Researcher: The target is an acyl carrier protein from Streptomycetaceae, with this sequence: MTTTRYAHLTHRLVHKFQVDPAVIHPEASLSDLELDSLAVVELTMTLQDDWGISLDNSETPPGTTLSQLLSMAAQAPPLNP

The starting antibody Fv, numbered sequentially along each chain, is: VH: EVQLQQSGAELVKPGASVKLSCKASGYTSDVNDIYWVKQRPGQGPEWIGEIDNLLGLLKFNEKFKSKATLTVDKSSSTAYIQLSSLTSEDSAVYYCSSVELNPPLVSLSEYWGQGTTLTVSS VL: DVVMTQTPKFLLVSAGDRVTITCKASQSISDFLAWYQQKPGQSPKLLIYYADVRHTGVPDRFTGSGYGTDFTFTISAVQAEDLAVYFCQQQRSDPPTFGGGTKLEIK

Folding the sequences together gives this model.
């Protein structure tokens, strides 16, 4: 599931957020992907819907890496039953 | 190309335990996992659980949590499933499968072992 | 668990025919759906993931579509080597769950 979640995250980044696939890797930060604060909010909401989890936007500063985001998601409570 | 080589068929008695192996080779990415599937004849496959390499998380289908134990020996690149308190319900083919994500391509690659037939007979 | 209802359970067709298989999820799974092919005596093989993305090396006669709860898998022109059981699998909610399968035979 973690690898599947990462693969799905990268798919969203490329196709929904137009991130260049060449810069996507687990240690890339949100700022490395050139995601501004509005895009990060939209990404977080997208992942909440996709994975059925609750993510705290205040814990995703620009230095957050994709692997850190996955770790946060693995520990996140379910999105509203 | 990833290759998954599974251990040979097992014939065991009810109540015993068995440990099946899945040796992996050929990964080109650290973003991968290994997961296990049970398939009985005439039934759809069932996902048992997984261990991922990225975060090291172990996840189980609740149905199998008391039946199966998943481990990985990184030094030999071998994953294991141990099945305990065997009954005829445990007779099936057991597959290991692996998903790898290859940078810089964001494409997914999935590979399967050949399967191990487990027969539990009285 | 998310229940995947796959139909039909069996298809007998001629080479060159168009085949359509459907899966319905008991709750929304967004686009987190995979299609597998399992030939007799072989392990499953991933054909389609994310509902419509072909796995590497999969011929373009295999296509998938859908979002939410209703998904479709199509073989545009069936070939003799397509004899197999086909399964869908949802990958959104733990545990990932498979459909009951569709056995495809070629007359």
């Amino acid at each position: 599931m973690t690898t599947t979640r990462y693969a799905h995250l990268t798919h969203r980044l490329v196709h929904k957020f137009q991130v260049d696939p060449a810069v996507i890797h687990p240690e890339a930060s949100l700022s490395d992907l050139e995601l501004d604060s509005l895009a990060v909010v939209e990404l977080t909401m997208t992942l909440q819907d996709d994975w059925g989890i609750s993510l705290d936007n205040s814990e995703t500063p620009p230095g957050t890496t994709l692997s850190q985001l996955l770790s946060m998601a693995a520990q996140a409570p379910p999105l509203n039953p | 190309e990833v290759q998954l080589q599974q251990s040979g068929a097992e014939l065991v008695k009810p109540g015993a335990s068995v440990k099946l192996s899945c040796k992996a080779s050929g990964y080109t990415s650290d973003v991968n996992d290994i997961y296990w599937v049970k398939q009985r004849p005439g039934q759809g496959p069932e996902w048992i659980g997984e261990i991922d390499n990225l975060l090291g998380l172990l996840k189980f289908n609740e149905k199998f949590k008391s039946k199966a134990t998943l481990t990985v020996d990184k030094s030999s690149s071998t994953a294991y499933i141990q099945l305990s308190s065997l009954t005829s319900e445990d007779s099936a083919v057991y597959y290991c499968s692996s998903v790898e994500l290859n940078p810089p391509l964001v494409s997914l690659s999935e590979y399967w072992g050949q399967g191990t037939t487990l027969t539990v007979s009285s | 668990d998310v229940v995947m209802t796959q139909t039909p359970k069996f298809l007998l067709v001629s080479a060159g025919d168009r085949v359509t298989i459907t899966c319905k999820a008991s709750q929304s799974i967004s686009d987190f759906l995979a299609w597998y092919q399992q030939k007799p005596g072989q392990s499953p093989k991933l054909l389609i993931y994310y509902a419509d993305v072909r796995h590497t090396g999969v011929p373009d006669r295999f296509t998938g579509s859908g979002y939410g709860t209703d998904f479709t898998f199509t073989i545009s022109a069936v070939q003799a080597e397509d004899l197999a059981v086909y399964f869908c699998q949802q990958q959104r909610s733990d545990p990932p769950t498979f459909g009951g399968g569709t056995k495809l035979e070629i007359k």

Modeller: All the structures and binding effects here are computed predictions, not measurements.

Researcher: The first trial is VH Leu101→Phe, in CDR-H3. What happens?

Modeller: It is predicted to stabilize the complex and becomes the running best. Leu101 lies against the target's Tyr6 and Ala7. Phenylalanine keeps those contacts and also reaches Thr10, a turn further along the same helix. The broader ring probably covers more of this helical face.

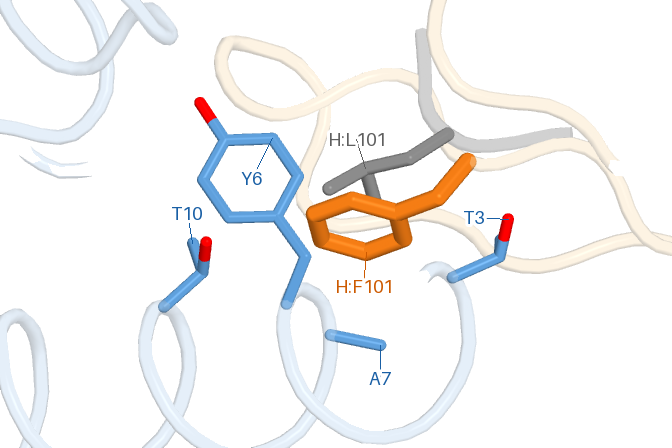
VH Leu101→Phe near target Tyr6, Ala7 and Thr10, with the old side chain gray, the new one orange and target residues blue. In every panel, a dashed line is a polar contact in that particular model; only those that persist from model to model count as bonds in the text.

Researcher: What about VL Pro96→Ser, in CDR-L3?

Modeller: The predicted effect is neutral, so proline stays. It only grazes the target's Met1, and serine makes no lasting contact. That glancing touch seems to be worth little.

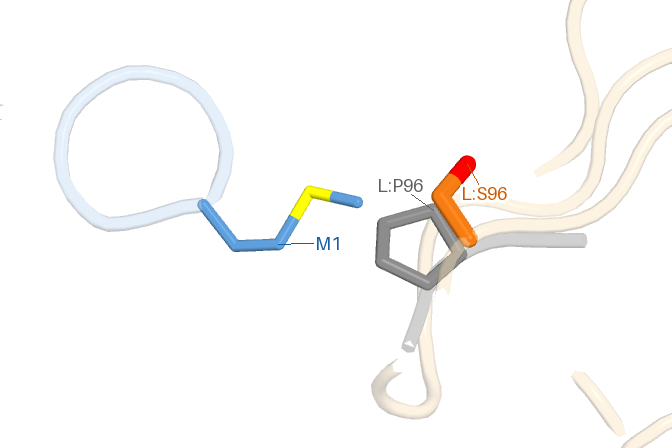
VL Pro96→Ser beside target Met1.

Researcher: And VH Phe101→Met?

Modeller: This is predicted to destabilize the complex, and Phe101 is kept. Methionine meets the same target residues, Tyr6, Ala7 and Thr10, and VL Tyr50 even gains a hydrogen bond to the backbone of target Ala7. The contacts alone don't explain the loss, but a rigid, flat ring may fit here better than a flexible chain.

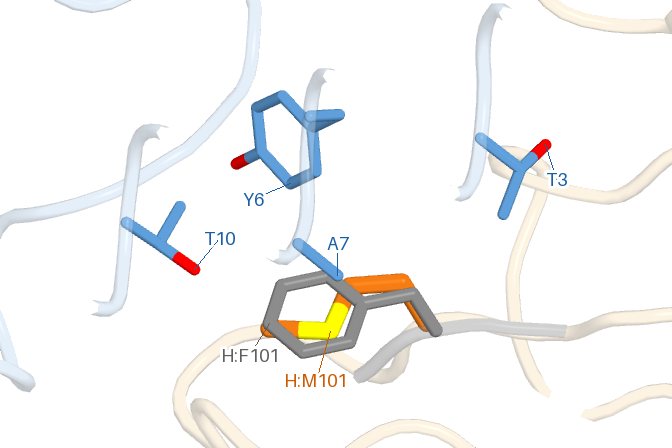
VH Phe101→Met with target Tyr6, Ala7 and Thr10.

Researcher: How does VH Leu55→Met fare, in CDR-H2?

Modeller: Its predicted effect is negative, so the running best is unchanged. Leucine nestles against target Thr2 and against Ser67, Leu70 and Ser71 on a later helix. Methionine retains only Thr2. New hydrogen bonds, from VH Asp52 to target Thr3 and VL Ser30 to target Asp50, do not make up the difference. Leucine's branched shape appears to suit the space between the helices.

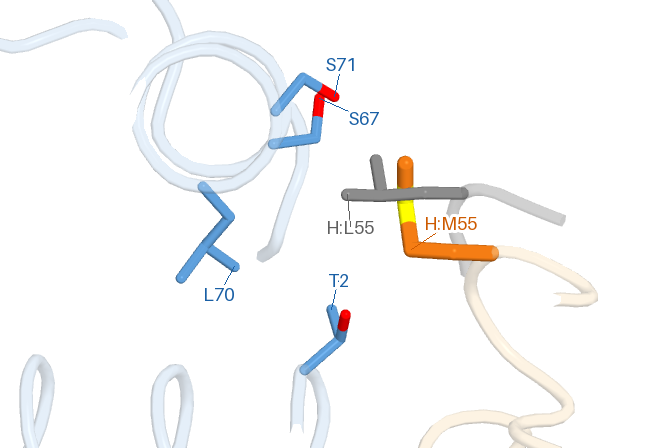
VH Leu55→Met among target Thr2, Ser67, Leu70 and Ser71.

Researcher: What does VL Phe32→Leu do, in CDR-L1?

Modeller: The mutation is predicted to stabilize the complex, and it joins the running best. Phenylalanine touches target His8, Asp50 and Trp51, whereas leucine touches only His8. VL Asp31 also comes close to target Asp50, a normally unfavorable meeting of like charges. These changes don't account for the gain, though the ring may simply be too bulky for the site.

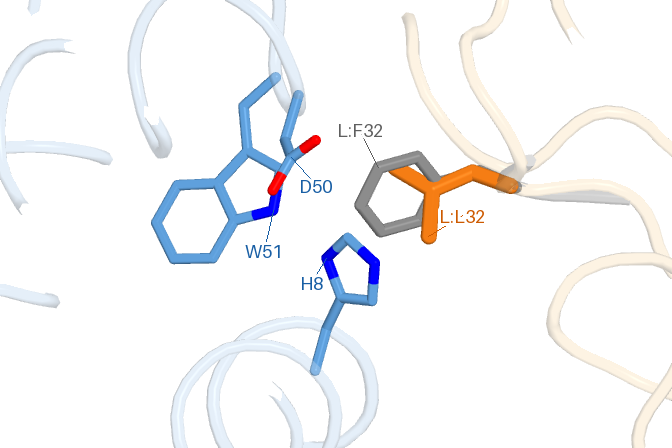
VL Phe32→Leu near target His8, Asp50 and Trp51.

Researcher: What comes of VH Leu55→Tyr?

Modeller: Tyrosine is predicted to destabilize the complex, so leucine remains. It keeps target Thr2 but loses Leu70 and Ser71. In addition, VH Glu50 loses its hydrogen bond to the target's Thr2 backbone, VH Leu54 parts from target Pro26, and VH Pro103 from target Ile24. As with methionine, a longer side chain seems unable to settle where leucine does.

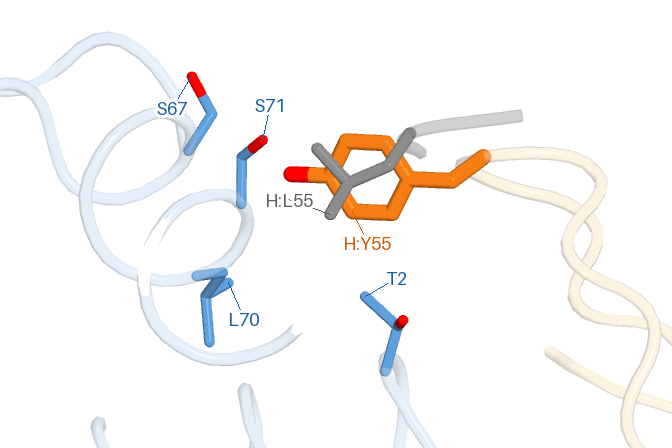
VH Leu55→Tyr with target Thr2, Ser67, Leu70 and Ser71.

Researcher: And VL Pro96→Glu?

Modeller: The predicted stability is about the same, and the mutation is not kept. Both side chains rest against target Met1, which VH Glu50 now touches too. With proline, serine and glutamate faring alike, this position looks tolerant.

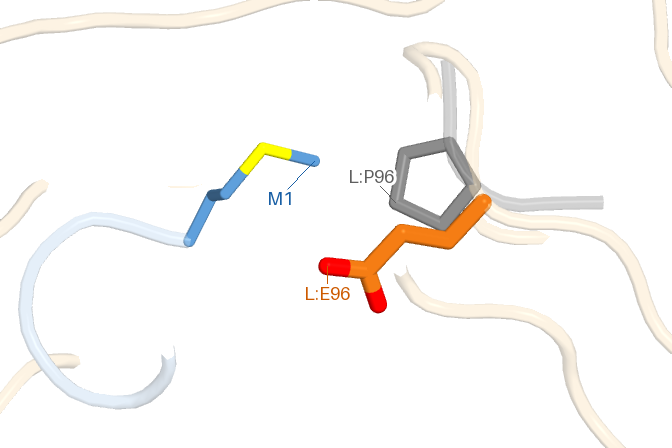
VL Pro96→Glu next to target Met1.

Researcher: What follows from VH Asp52→Lys, in CDR-H2?

Modeller: The predicted effect is negative, and Asp52 stays. Aspartate sits against target Thr2, while lysine finds no stable partner and the binding pose shifts. VH Glu50 loses its hydrogen bonds to the backbone of target Met1 and Thr2, and VH Val31 leaves target Tyr6. In their place, VH Tyr35 engages target Met1 and VH Val106 meets target His11. A long, positive side chain probably upsets the fit around the target's first residues, though length and charge cannot be separated here.

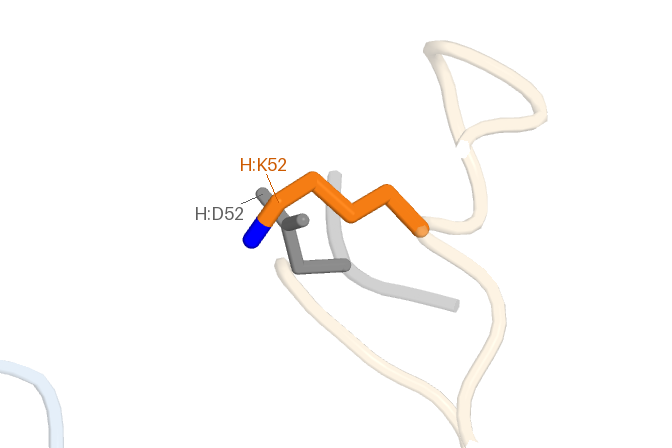
VH Asp52→Lys, with the old binder laid onto the new pose and no target residue close enough to be drawn.

Researcher: How about VH Leu108→Tyr, in CDR-H3?

Modeller: Its predicted effect is negligible, so it is not carried forward. Leucine contacts target Ala7, and tyrosine adds Thr4. The like-charge approach of VL Asp31 to target Asp50 also disappears. Both changes look helpful, and the contacts leave the lack of benefit unexplained.

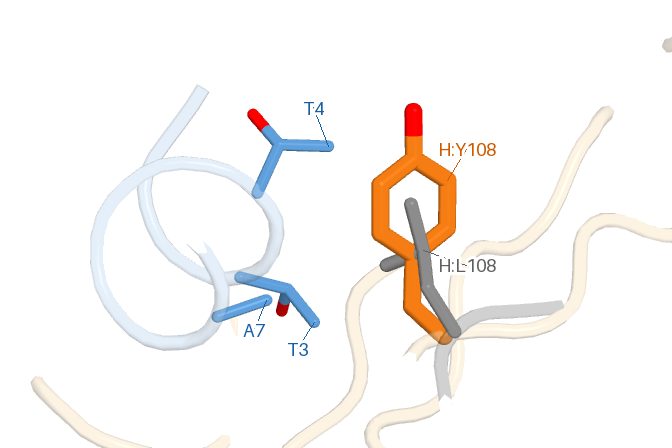
VH Leu108→Tyr near target Thr4 and Ala7.

Researcher: In the same loop, what does VH Pro103→Ala do?

Modeller: Alanine is predicted to stabilize the complex and enters the running best. Proline leans on target Tyr6 and Ile24, while alanine has no persistent target contact in this model. Added packing is therefore not the explanation. Proline restricts the backbone, so replacing it may let the loop settle more comfortably.

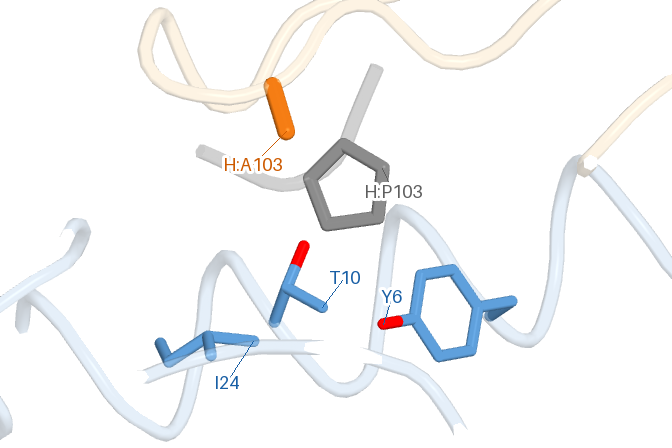
VH Pro103→Ala with target Tyr6, Thr10 and Ile24.

Researcher: What is the result of VL Arg92→Ser, in CDR-L3?

Modeller: The predicted effect is positive, and the running best now carries Ser92. Arginine hydrogen-bonds to the backbone of target Asp49 and Asp50 and lies against Asp50 and Trp51. Serine keeps the bond to the Asp50 backbone and uses its own backbone to bond with target Arg5.

The neighbors adjust too. VL Ser30 moves its hydrogen bond from the backbone of target Asp50 to the side chain, and VL Leu32 comes against that residue. VL Tyr50 gives up packing on target Ala7 and a bond to the Thr4 backbone, but bonds to the Ala7 backbone. A small residue may let these loops sit more snugly, even where nearby aspartates seem to invite an arginine.

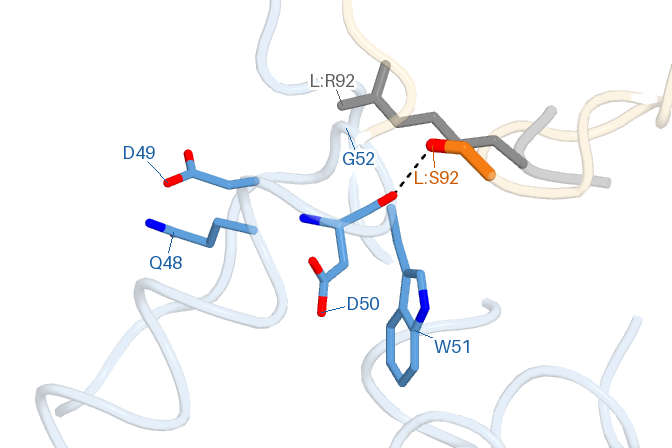
VL Arg92→Ser beside target Asp49, Asp50 and Trp51.

Researcher: And VH Val99→Ile, in CDR-H3?

Modeller: Nothing much changes in the predicted stability, so valine is retained. Either residue sits against target Thr3, and the extra carbon finds no new partner.

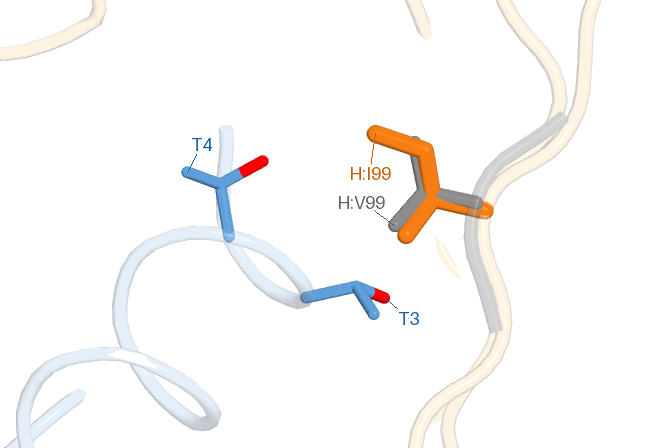
VH Val99→Ile near target Thr3 and Thr4.

Researcher: What happens with VL Leu32→Thr?

Modeller: The predicted effect is neutral, and Leu32 stays. Leucine now touches target His8 and Asp50, and threonine touches His8 alone. That fits the idea that this position needs only a modest side chain against the histidine.

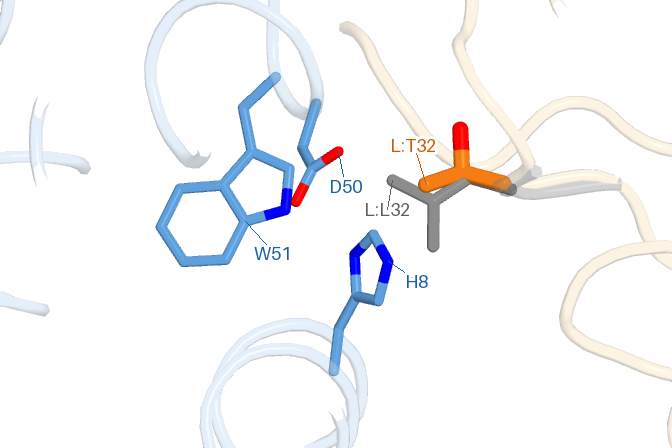
VL Leu32→Thr with target His8, Asp50 and Trp51.

Researcher: What about VL Tyr50→Thr, in CDR-L2?

Modeller: It is predicted to leave stability about where it is, and the running best keeps tyrosine. Tyr50 hydrogen-bonds to the backbone of target Ala7 and His8 and lies along His8 and His11, whereas threonine just brushes the histidines. VL Asp31 also loses its bond to target His8, and VL Ser30 its packing against target Asp50. The contacts don't reveal why so much can go at so little cost.

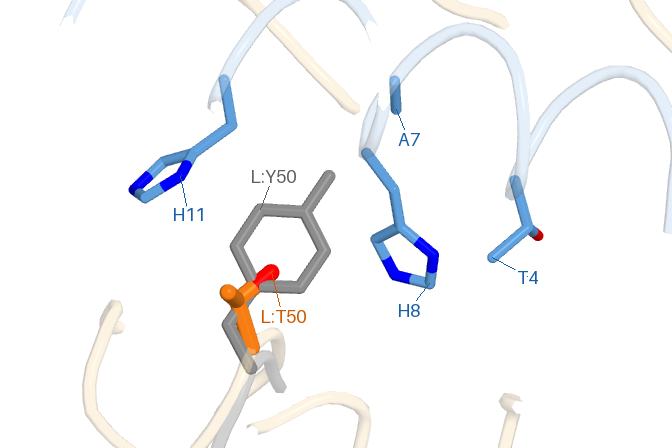
VL Tyr50→Thr near target Ala7, His8 and His11.

Researcher: How does VL Ser92→Asn turn out?

Modeller: Asparagine is predicted to destabilize the complex, so serine is kept. The hydrogen bond to the target's Asp50 backbone survives, but the one to target Arg5 is lost, while VL Tyr50 regains its packing against target Ala7. Arginine lacks the Arg5 bond as well, which suggests that serine's small size lets the backbone approach closely enough to form it.

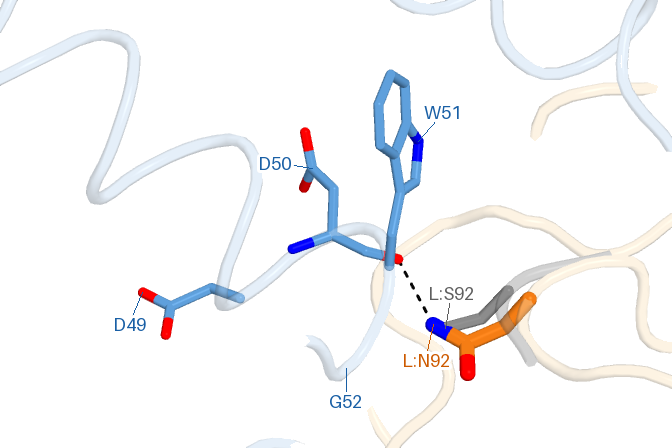
VL Ser92→Asn beside target Asp49, Asp50 and Trp51.

Researcher: And VL Ser30→Tyr, in CDR-L1?

Modeller: The predicted effect is strongly negative, and Ser30 remains. Serine hydrogen-bonds to target Asp50. Tyrosine lies against Asp49 and Asp50 without that bond, and VL Asp31 loses its bond to target His8. That second loss is tolerated in the Tyr50→Thr trial, so the likelier cause is a bulky ring covering acidic residues in place of a well-positioned hydroxyl.

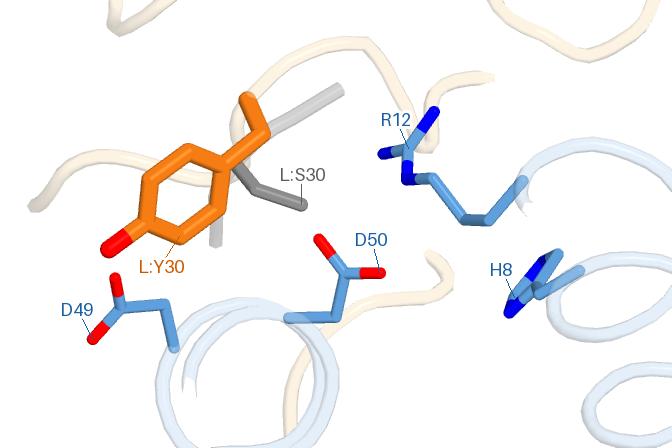
VL Ser30→Tyr with target His8, Arg12, Asp49 and Asp50.

Researcher: What does VL Ser93→Asn do, in CDR-L3?

Modeller: No real change in stability is predicted, so it is left out. Serine skims target Met1 and Trp51, and asparagine adds an equally faint touch on Gly52. The position seems too peripheral for this swap to matter.

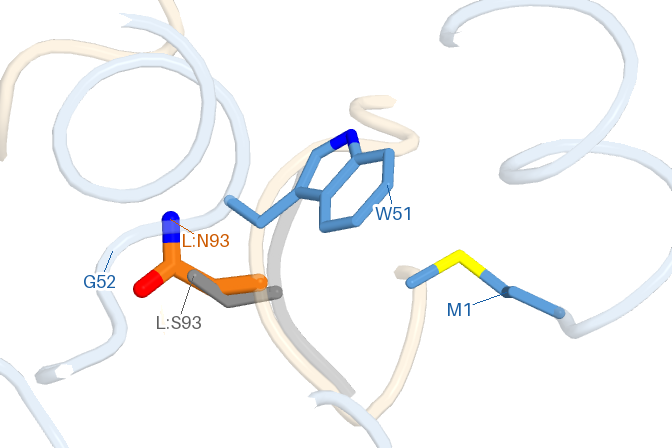
VL Ser93→Asn near target Met1, Trp51 and Gly52.

Researcher: And VH Val31→Trp, in CDR-H1?

Modeller: The mutation is predicted to destabilize the complex, and valine stays. Val31 fits against target Thr3 and Tyr6. Tryptophan keeps Tyr6 but trades Thr3 for Pro26. A new hydrogen bond from VH Glu50 to target Thr2 and a contact between VL Gln91 and target Met1 do not compensate. The large ring may be unable to tuck in beside the helix as valine does.

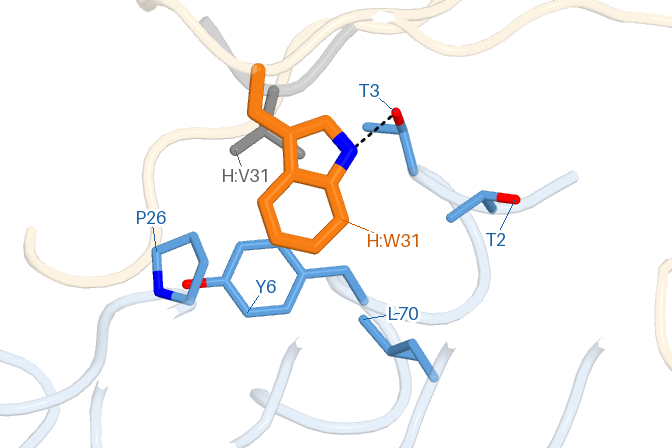
VH Val31→Trp with target Thr3, Tyr6 and Pro26.

Researcher: Which design is best overall?

Modeller: The one carrying VH Leu101→Phe/Pro103→Ala and VL Phe32→Leu/Arg92→Ser. Together these are predicted to stabilize the complex greatly relative to the start, and the modelled interface is confident. Its sequence is: VH: EVQLQQSGAELVKPGASVKLSCKASGYTSDVNDIYWVKQRPGQGPEWIGEIDNLLGLLKFNEKFKSKATLTVDKSSSTAYIQLSSLTSEDSAVYYCSSVEFNAPLVSLSEYWGQGTTLTVSS VL: DVVMTQTPKFLLVSAGDRVTITCKASQSISDLLAWYQQKPGQSPKLLIYYADVRHTGVPDRFTGSGYGTDFTFTISAVQAEDLAVYFCQQQSSDPPTFGGGTKLEIK

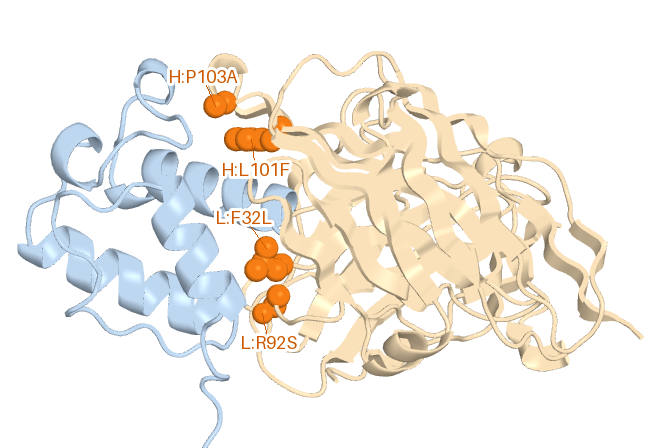
The whole final complex, with the target pale blue, the binder pale orange and side chains that differ from the start as orange spheres.

Researcher: So what does this target want from a binder?

Modeller: The predictions favor a close fit along its first helix and around Asp50. In VH, they favor an aromatic ring at 101 over target Tyr6, Ala7 and Thr10, leucine at 55 between target Thr2 and Leu70, and a compact valine at 31. Asp52 beside target Thr2 is worth keeping, and Glu50 bonds to the backbone there, though it is never varied. Alanine is preferred to proline at 103, and in the final model it touches target Ile24.

In VL, the predictions favor serines at 30 and 92, hydrogen-bonding to target Asp50 and, from 92, to Arg5. Position 32 suits leucine or threonine against target His8. Asp31 forms a salt bridge with target Arg12, but is also untested. VH 99 and 108 and VL 50, 93 and 96 tolerate the substitutions tried.

What the predictions disfavor is added bulk at VL 30 above all, along with larger residues at VL 92, phenylalanine at VL 32, tryptophan at VH 31, methionine or tyrosine at VH 55, methionine at VH 101 and lysine at VH 52. On this surface, the size and shape of a side chain appear to matter more than how many residues it touches.